Engineer: This site asks a binder to cover an exposed tyrosine and its nonpolar neighbours while satisfying the charged side chains and bare loop backbone around them. The target is a bacterial RelE/ParE family toxin from a type II toxin-antitoxin system.

Its sequence is: MDFEIEKKELIELYTTGKSKRLPPGIAYKFVDRIERIKASKTIDDLRNPPSMNFEKMQGHDNTFSIRLNQQYRLIFIVEFADKEMKTGKVYVKEIWDHGKKY

The starting design is a 92-residue minibinder: SAALYRRAAREFRRRARAAGLPPSAIRDFMRELPERFRAYRDFVRQDPNGPVHEHDHHDHDGGGGLDDRIARMFVRLSFVIARQQYARAQAQ

Backbone model:
Amino acid sequence: MDFEIEKKELIELYTTGKSKRLPPGIAYKFVDRIERIKASKTIDDLRNPPSMNFEKMQGHDNTFSIRLNQQYRLIFIVEFADKEMKTGKVYVKEIWDHGKKY
Amino acid sequence: SAALYRRAAREFRRRARAAGLPPSAIRDFMRELPERFRAYRDFVRQDPNGPVHEHDHHDHDGGGGLDDRIARMFVRLSFVIARQQYARAQAQ
């Protein structure tokens, strides 16, 4: 699916694998998750592998999360292009650590 | 280990050369490769449930250890980042 990364720090993380505020090793997991979003054909492709723990966020419109590790999750929004809500554009919003946003 | 890193670095360089990255771009990325490897390895090792349960559809690891999976993933993701850095430099 098409995607866009909104935060400049996360754009830098994706393109360089480096971050000033995040643990040095998270970068490669983040890149892996973005590459999976890029390769996906529908939102349902993100349910695998199960260890990504793909979840719809309750109380938020079209907002989802996937696991980076035990501590961090990637938060994204999908702007669906179809009535069945299967495909669209992914907007990568932030990385969460126990409520802390990056 | 140093042996695992040296194997990963050799594999990365081979892939980057085969994909047409110039020697200067490969050299520049490789200056940081040991630090990137240690950071990635240490991050993955801190999440023991993640590596055991994170099988890609293409990862048919029937007998390889955690370190083998770390090295293969590191090479693949390093190549993605190296290509992105090179493409960004070409656009400027």

Analyst: Every structure and binding outcome here is computed rather than measured. The binder's helices 2 and 3 meet around target Tyr28, and the loop between them reaches target Arg67 and Gln70. Each round modifies the best design so far, called the template.

Engineer: The first round combines D47Y, D56Q, M73Y and F74M. In the binder's loop, Asp47 and Asp56 form salt bridges with target Arg67 and Arg36 respectively. On helix 3, Met73 grazes target Asp32 and Phe74 rests against target Tyr28. How does the interaction change?

Analyst: It is predicted to be greatly diminished, and the template stays. No reliable bound arrangement emerges. Removing both salt bridges may be costly, but no single change can be blamed.

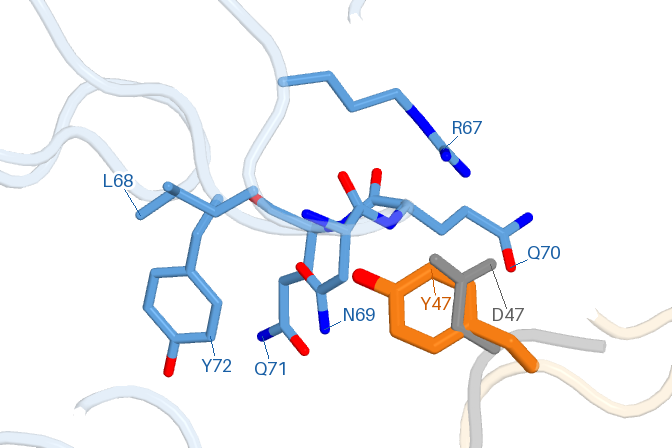
D47Y laid onto the earlier pose, with the old side chain gray, the new one orange and target residues, including Arg67 and Gln70, blue. Here and below, any dashes link polar atoms that lie close in one sampled model; the discussion ignores those that don't recur across predictions.

Engineer: On binder helix 3, Ile81 touches target Thr16, Tyr28 and Val31. Is I81V expected to keep, gain or lose binding?

Analyst: It is expected to gain, and becomes the template. Val81 keeps target Thr16 and Val31, leaves Tyr28 and meets Gly17. Valine retains the branching with one carbon fewer, which may let the helix seat more comfortably.

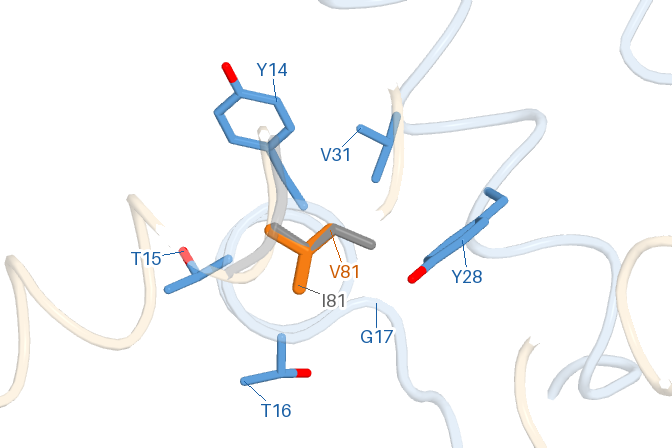
I81V with target Thr16, Gly17, Tyr28 and Val31.

Engineer: Next come A39Y, F43A, P51L and L77N. On binder helix 2, Ala39 touches target Pro24, and Phe43 covers target Gly25, Ile26, Lys29 and Asn69. The loop's Pro51 meets target Arg33, while Leu77 on helix 3 lies against target Tyr28, Val31 and Asp32. Improvement or regression?

Analyst: A large predicted regression, so the template stands. The binder shifts: its Tyr39 reaches target Lys18 and Ser19, Ala43 touches only target Pro24, and Asn77 makes glancing contact. Losing two substantial nonpolar side chains plausibly undermines the interface.

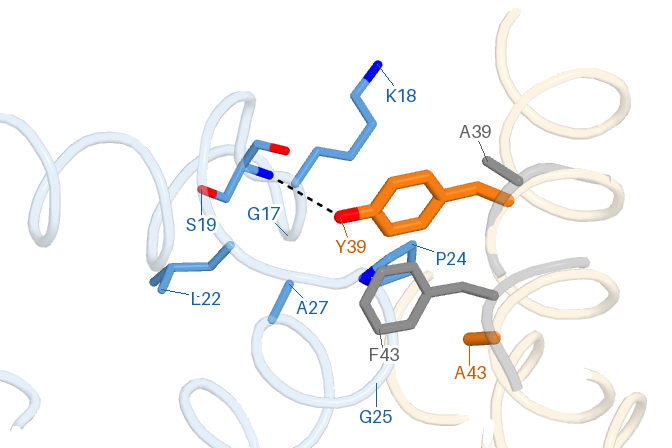
F43A and A39Y near target Lys18, Ser19 and Pro24, with the old binder laid onto the new pose.

Engineer: What do F29H, E32T, M73E and L77A do to the interaction? On binder helix 2, Phe29 skims target Tyr28 and Glu32 pairs with target Lys18. Binder Met73 and Leu77 both border target Asp32.

Analyst: They sharply weaken it in the prediction, and are dropped. Binder His29 hydrogen-bonds to target Tyr28 and Glu73 pairs with target Lys29, but Thr32 loses the salt bridge and Ala77 no longer reaches target Asp32. The new polar contacts apparently cannot compensate.

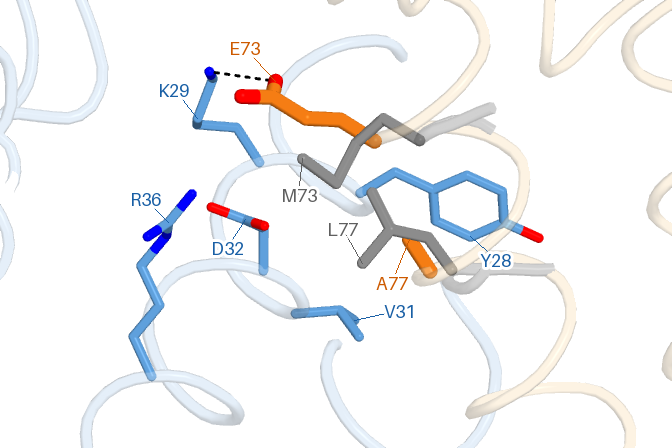
L77A and M73E with target Tyr28, Lys29, Val31 and Asp32.

Engineer: Should binding hold, rise or fall with F43L, G50Q, H53E and M73E? Binder Phe43 covers the patch around target Ile26, Gly50 and Met73 only brush the target, and the loop's His53 has no lasting contact.

Analyst: It is predicted to rise, and all four changes enter the template. Binder Leu43 keeps target Gly25, Ile26 and Lys29, so that patch needs no aromatic ring. The other three make no steady contact, while binder Arg36 gains contacts with target Gly17 and Tyr28. Helix 2 may fit better, though the credit belongs to the set.

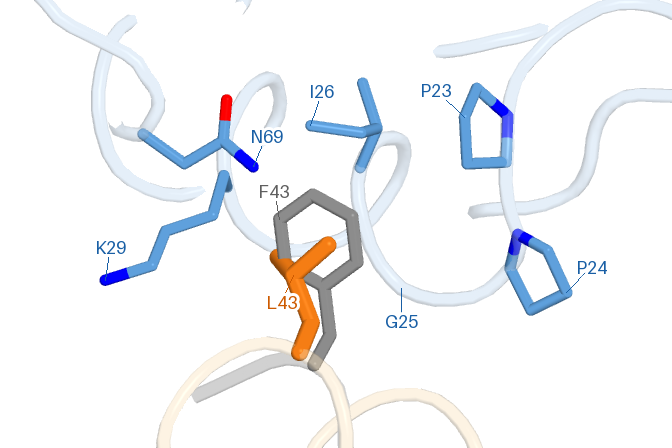
F43L with target Gly25, Ile26, Lys29 and Asn69.

Engineer: L77F enlarges the binder leucine lying across target Tyr28, Val31 and Asp32. Is that a step forward or back?

Analyst: A long step back in predicted binding, so leucine stays. Phe77 retains target Tyr28 and Asp32 but loses Val31. A flat ring probably follows this surface less well than a branched chain, however hydrophobic both are.

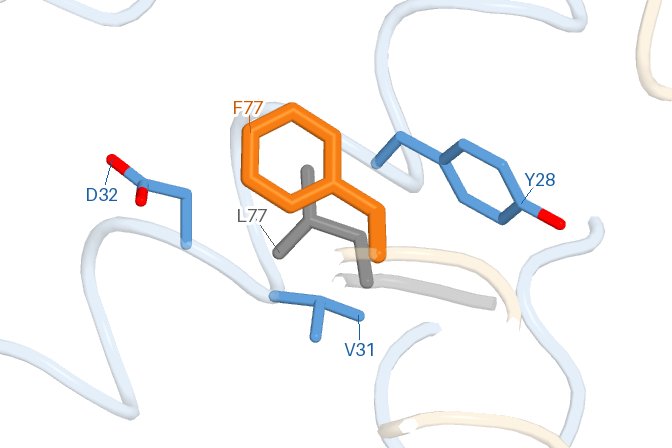
L77F with target Tyr28, Val31 and Asp32.

Engineer: F74M replaces a binder ring that leans on target Tyr28. How does the interaction respond?

Analyst: It is essentially unaltered in the prediction, and the template keeps Phe74. Methionine also touches target Tyr28, suggesting that a flexible nonpolar chain can do this job.

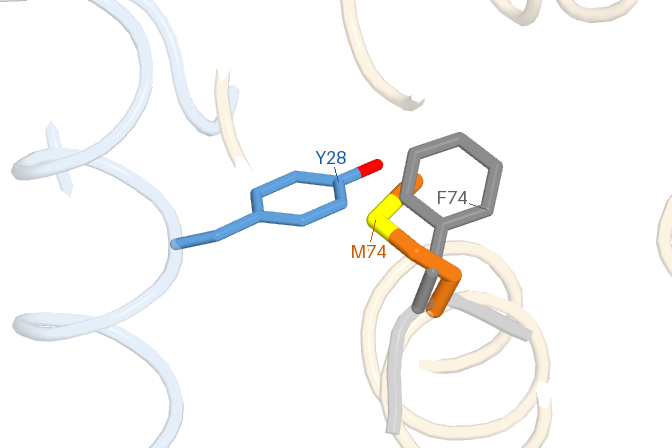
F74M with target Tyr28.

Engineer: A39E puts a charge where binder Ala39 meets target Pro24. Does it keep, gain or lose binding?

Analyst: It is expected to keep it, and is not adopted. Glu39 still touches target Pro24, perhaps with its carboxylate left in water.

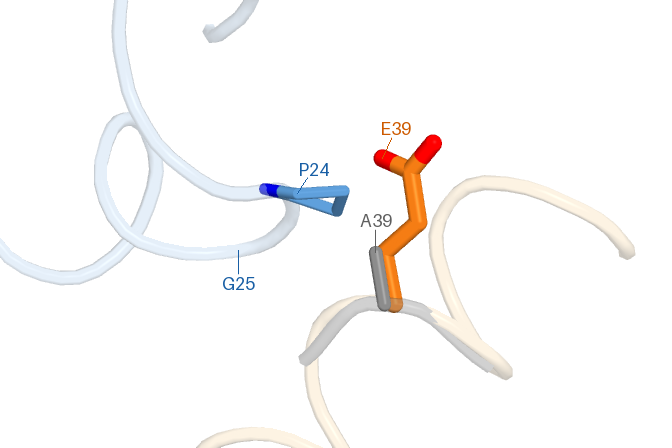
A39E with target Pro24 and Gly25.

Engineer: The binder's loop residue Pro51 now only grazes target Ser51. Is P51Y an improvement or a regression?

Analyst: Neither; it is predicted to perform on par, so proline remains. Tyr51 finds no steady partner, which probably explains why the extra bulk adds nothing.

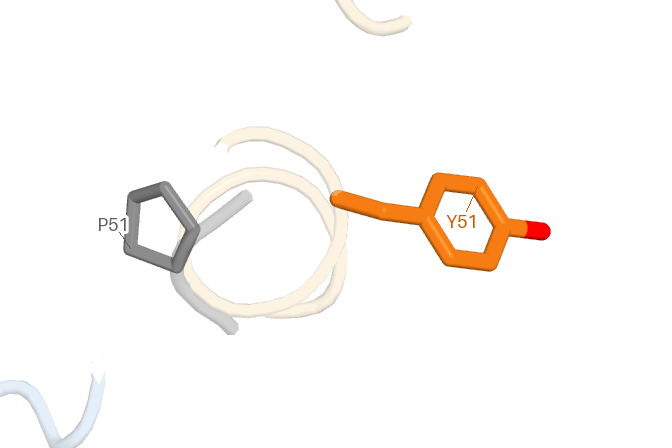
P51Y, with the old binder laid onto the new pose and no target residue near enough to draw.

Engineer: Now R36K, A39S, P48K and F74M. On binder helix 2, Arg36 hydrogen-bonds to the backbone of target Thr16 and Gly17 and lies against Lys18 and Tyr28. Binder Ala39, Pro48 and Phe74 touch target Pro24, Gln70 and Tyr28 respectively. What happens to the interaction?

Analyst: The modelled interaction is much diminished, and nothing carries forward. Binder Ser39 and Lys48 gain hydrogen bonds, but Lys36 holds the backbone at target Thr16 alone. Lysine keeps the charge without arginine's broad array of donors, which may contribute to the loss.

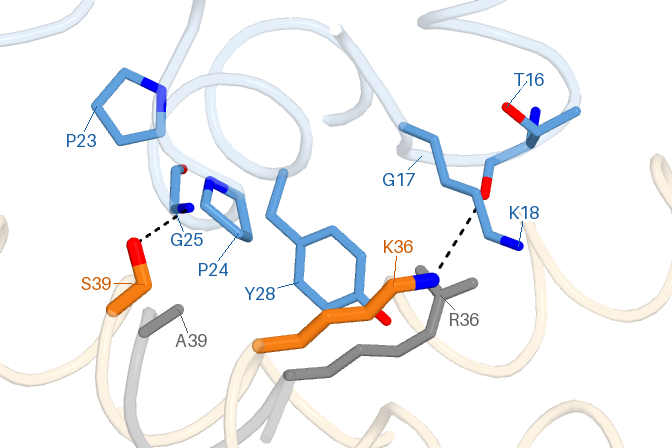
R36K and A39S with target Thr16, Gly17, Pro24 and Gly25.

Engineer: On binder helix 2, Tyr40 rests against target Tyr28 and Lys29. Would Y40D maintain, strengthen or weaken binding?

Analyst: It is predicted to weaken it severely, so tyrosine stays. Asp40 merely skims target Gly25, the binder shifts, and its Arg36 loses both backbone bonds. The ring seems to brace this arrangement in a way that a short acid cannot, even with a lysine nearby.

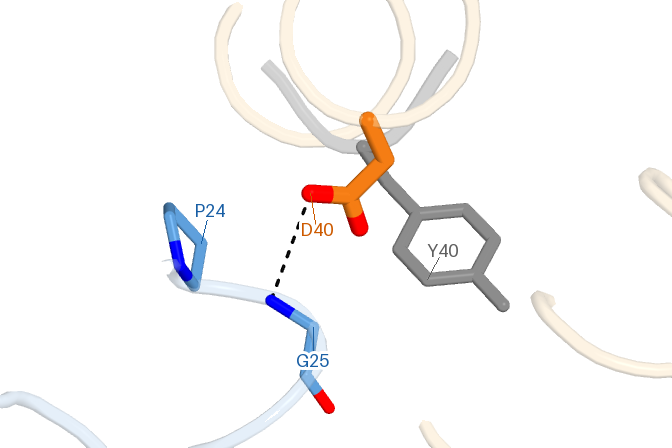
Y40D near target Pro24 and Gly25, with the old binder laid onto the new pose.

Engineer: D47E lengthens the binder acid paired with target Arg67. Better or worse?

Analyst: About level in the prediction, and Asp47 is retained. Glu47 pairs with target Lys29 instead, so one salt bridge apparently substitutes for another.

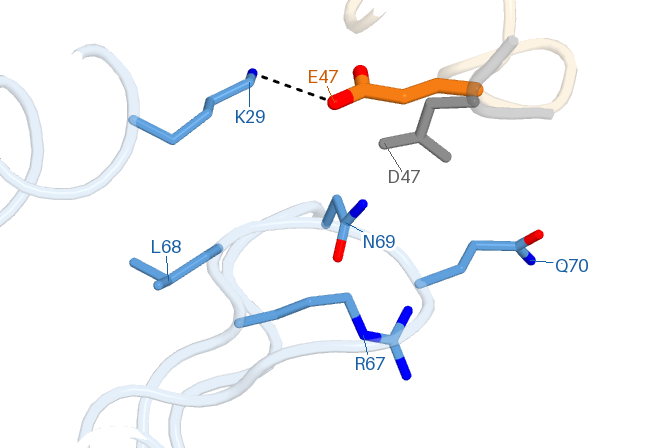
D47E with target Lys29 and Arg67.

Engineer: R36Y replaces the binder arginine holding the backbone of target Thr16 and Gly17. How does that alter the interaction?

Analyst: It is predicted to be diminished, so arginine stays. Tyr36 lies against target Lys18, Pro24 and Tyr28 but makes neither backbone bond. Those bonds seem worth more than relief from the like charge of target Lys18.

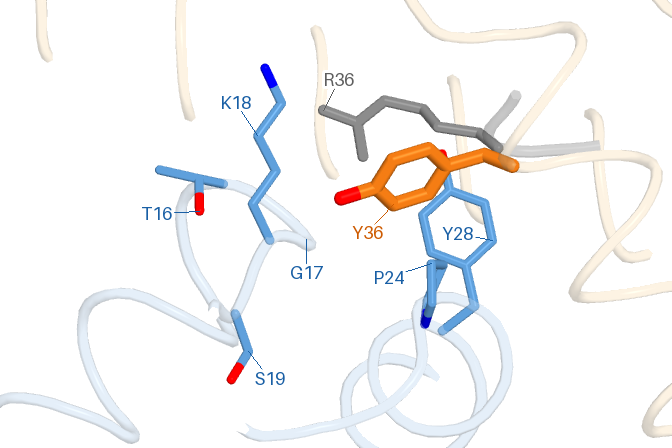
R36Y with target Thr16, Gly17, Lys18, Pro24 and Tyr28.

Engineer: Consider P48L, N49Q, F74V and L77W. Binder Pro48 and Asn49 touch target Gln70 and Arg67 respectively, while Phe74 and Leu77 share target Tyr28. Is binding kept, gained or lost?

Analyst: A heavy loss is expected, and the template stands. With no dependable placement of the binder, contacts cannot explain it. Tryptophan may fit poorly at binder position 77, as phenylalanine seems to, but its effect is not isolated.

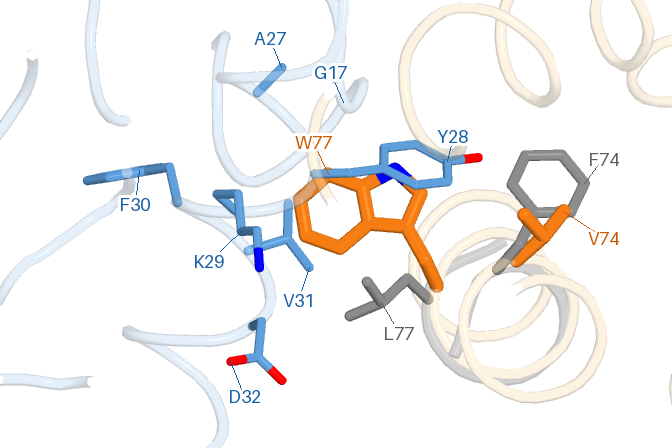
L77W and F74V laid onto the earlier pose, with target Tyr28, Val31 and Asp32.

Engineer: What about R36A, V44Y, P51D and V81I? Binder Arg36 and Val81 both engage target Thr16 and Gly17. Val44 on helix 2 brushes target Lys29, and Pro51 brushes target Ser51. Advance or setback?

Analyst: A predicted setback, and it is not kept. Binder Asp51 gains salt bridges to target Lys29 and Arg33, Ile81 regains target Tyr28, and Tyr44 stays peripheral. However, binder Ala36 lacks the backbone bonds and Asp47 loses target Arg67, which may outweigh those gains.

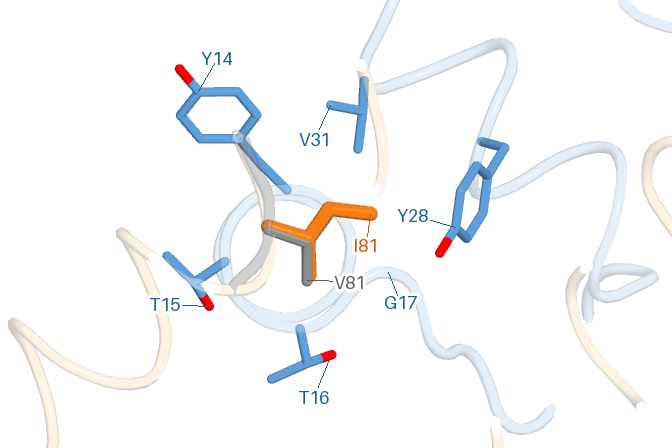
V81I with target Thr16, Gly17, Tyr28 and Val31.

Engineer: A39D places a short acid where binder Ala39 touches target Pro24. What is the effect?

Analyst: The computed interaction is about the same, so alanine remains. Asp39 preserves that contact, as glutamate does, suggesting a tolerant edge position.

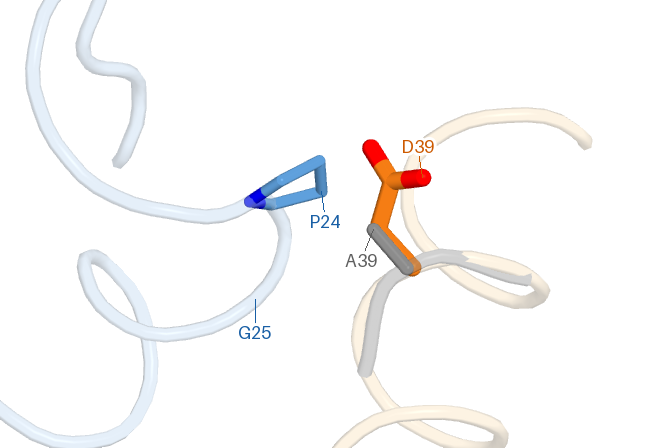
A39D with target Pro24 and Gly25.

Engineer: Next are Y40W, N49E, V81H and Q85H. Binder Tyr40 touches target Tyr28 and Lys29, and Asn49 meets target Arg67. On helix 3, Val81 fits against target Thr16, Gly17 and Val31, while Gln85 skims target Thr15 and Thr16. Does binding hold, rise or fall?

Analyst: It is predicted to fall steeply, leaving the template unchanged. Binder Trp40 keeps its partners, Glu49 gains salt bridges and His85 bonds to the backbone of target Thr15. Yet His81 retains only target Thr16, and binder Arg36 loses target Gly17. A polar ring may be unsuited to the valine's niche.

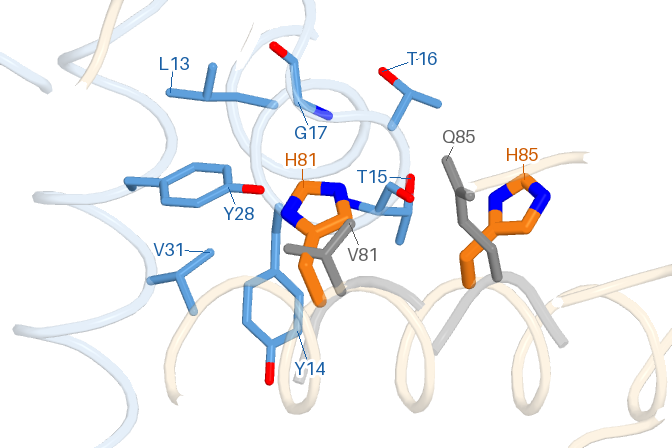
V81H and Q85H with target Thr15, Thr16, Gly17 and Val31.

Engineer: Take R36M, R76K, V81I and Q85P. Binder Arg36, Val81 and Gln85 gather around target Thr16, and Arg76 on helix 3 pairs with target Asp32. Improvement or regression?

Analyst: A large predicted regression, also discarded. Binder Ile81 adds target Tyr28, but Met36 lacks the backbone bonds and Lys76 loses the salt bridge. Binder Gln84 also loses a hydrogen bond to target Tyr14, and Arg88 its pairing with target Glu12, possibly because proline distorts that end of the helix.

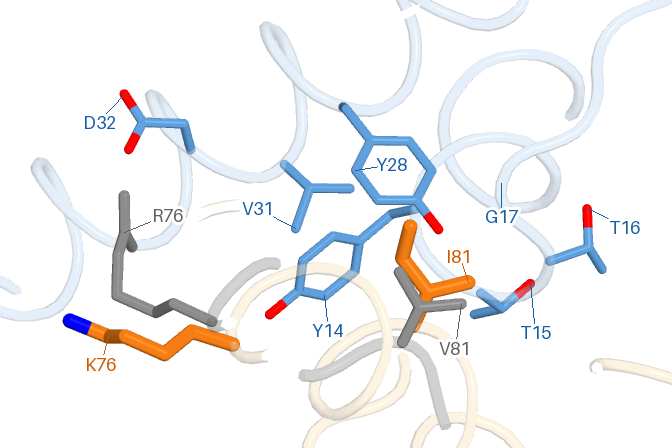
V81I and R76K with target Thr16, Tyr28, Val31 and Asp32.

Engineer: R36F puts a plain ring in place of the binder arginine spanning target Thr16, Gly17, Lys18 and Tyr28. How does the interaction change?

Analyst: It is greatly diminished in the prediction, so arginine remains. Phe36 touches target Pro24 and Tyr28, the binder shifts, and its Tyr40 leaves target Tyr28 and Lys29. Every replacement at binder position 36 gives up at least one backbone bond, suggesting that these bonds help anchor helix 2.

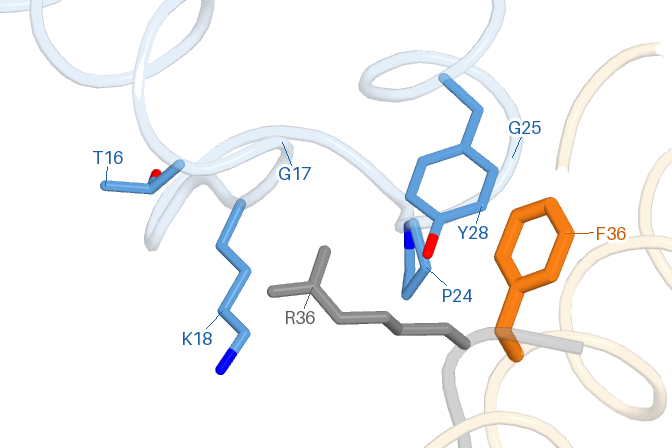
R36F with target Thr16, Gly17, Pro24 and Tyr28.

Engineer: Which design comes out best overall?

Analyst: The template from round five, carrying F43L, G50Q, H53E, M73E and I81V. It is predicted to bind far better than the start, with a confidently modelled interface.

Its sequence is: SAALYRRAAREFRRRARAAGLPPSAIRDFMRELPERFRAYRDLVRQDPNQPVEEHDHHDHDGGGGLDDRIAREFVRLSFVVARQQYARAQAQ

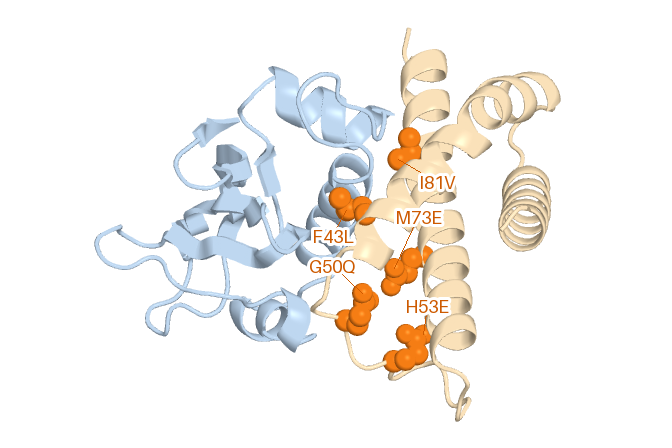
The final complex, with the target pale blue, the binder pale orange and side chains that differ from the start as orange spheres.

Engineer: What does this target want from a binder?

Analyst: The predictions favor closely fitted nonpolar cover around target Tyr28 and Val31, together with hydrogen bonds to the backbone of target Thr16 and Gly17. On the binder, single changes support arginine at 36 for those bonds, tyrosine at 40, leucine at 77 and a compact valine at 81. Leucine suffices at 43, and either phenylalanine or methionine serves at 74.

Around that core, binder Glu32, Asp47, Arg76 and Arg88 pair with target Lys18, Arg67, Asp32 and Glu12 respectively, although their separate worth is unresolved. Binder position 47 accepts either acid, 39 tolerates acids and 51 tolerates tyrosine, all without predicted gain.

The predictions disfavor replacing binder Arg36, putting aspartate at 40 or placing a ring at 77. Combined changes also caution, less directly, against shrinking 43 or 77 to alanine, introducing proline into helix 3, or relying on extra peripheral salt bridges to make up for a disturbed core.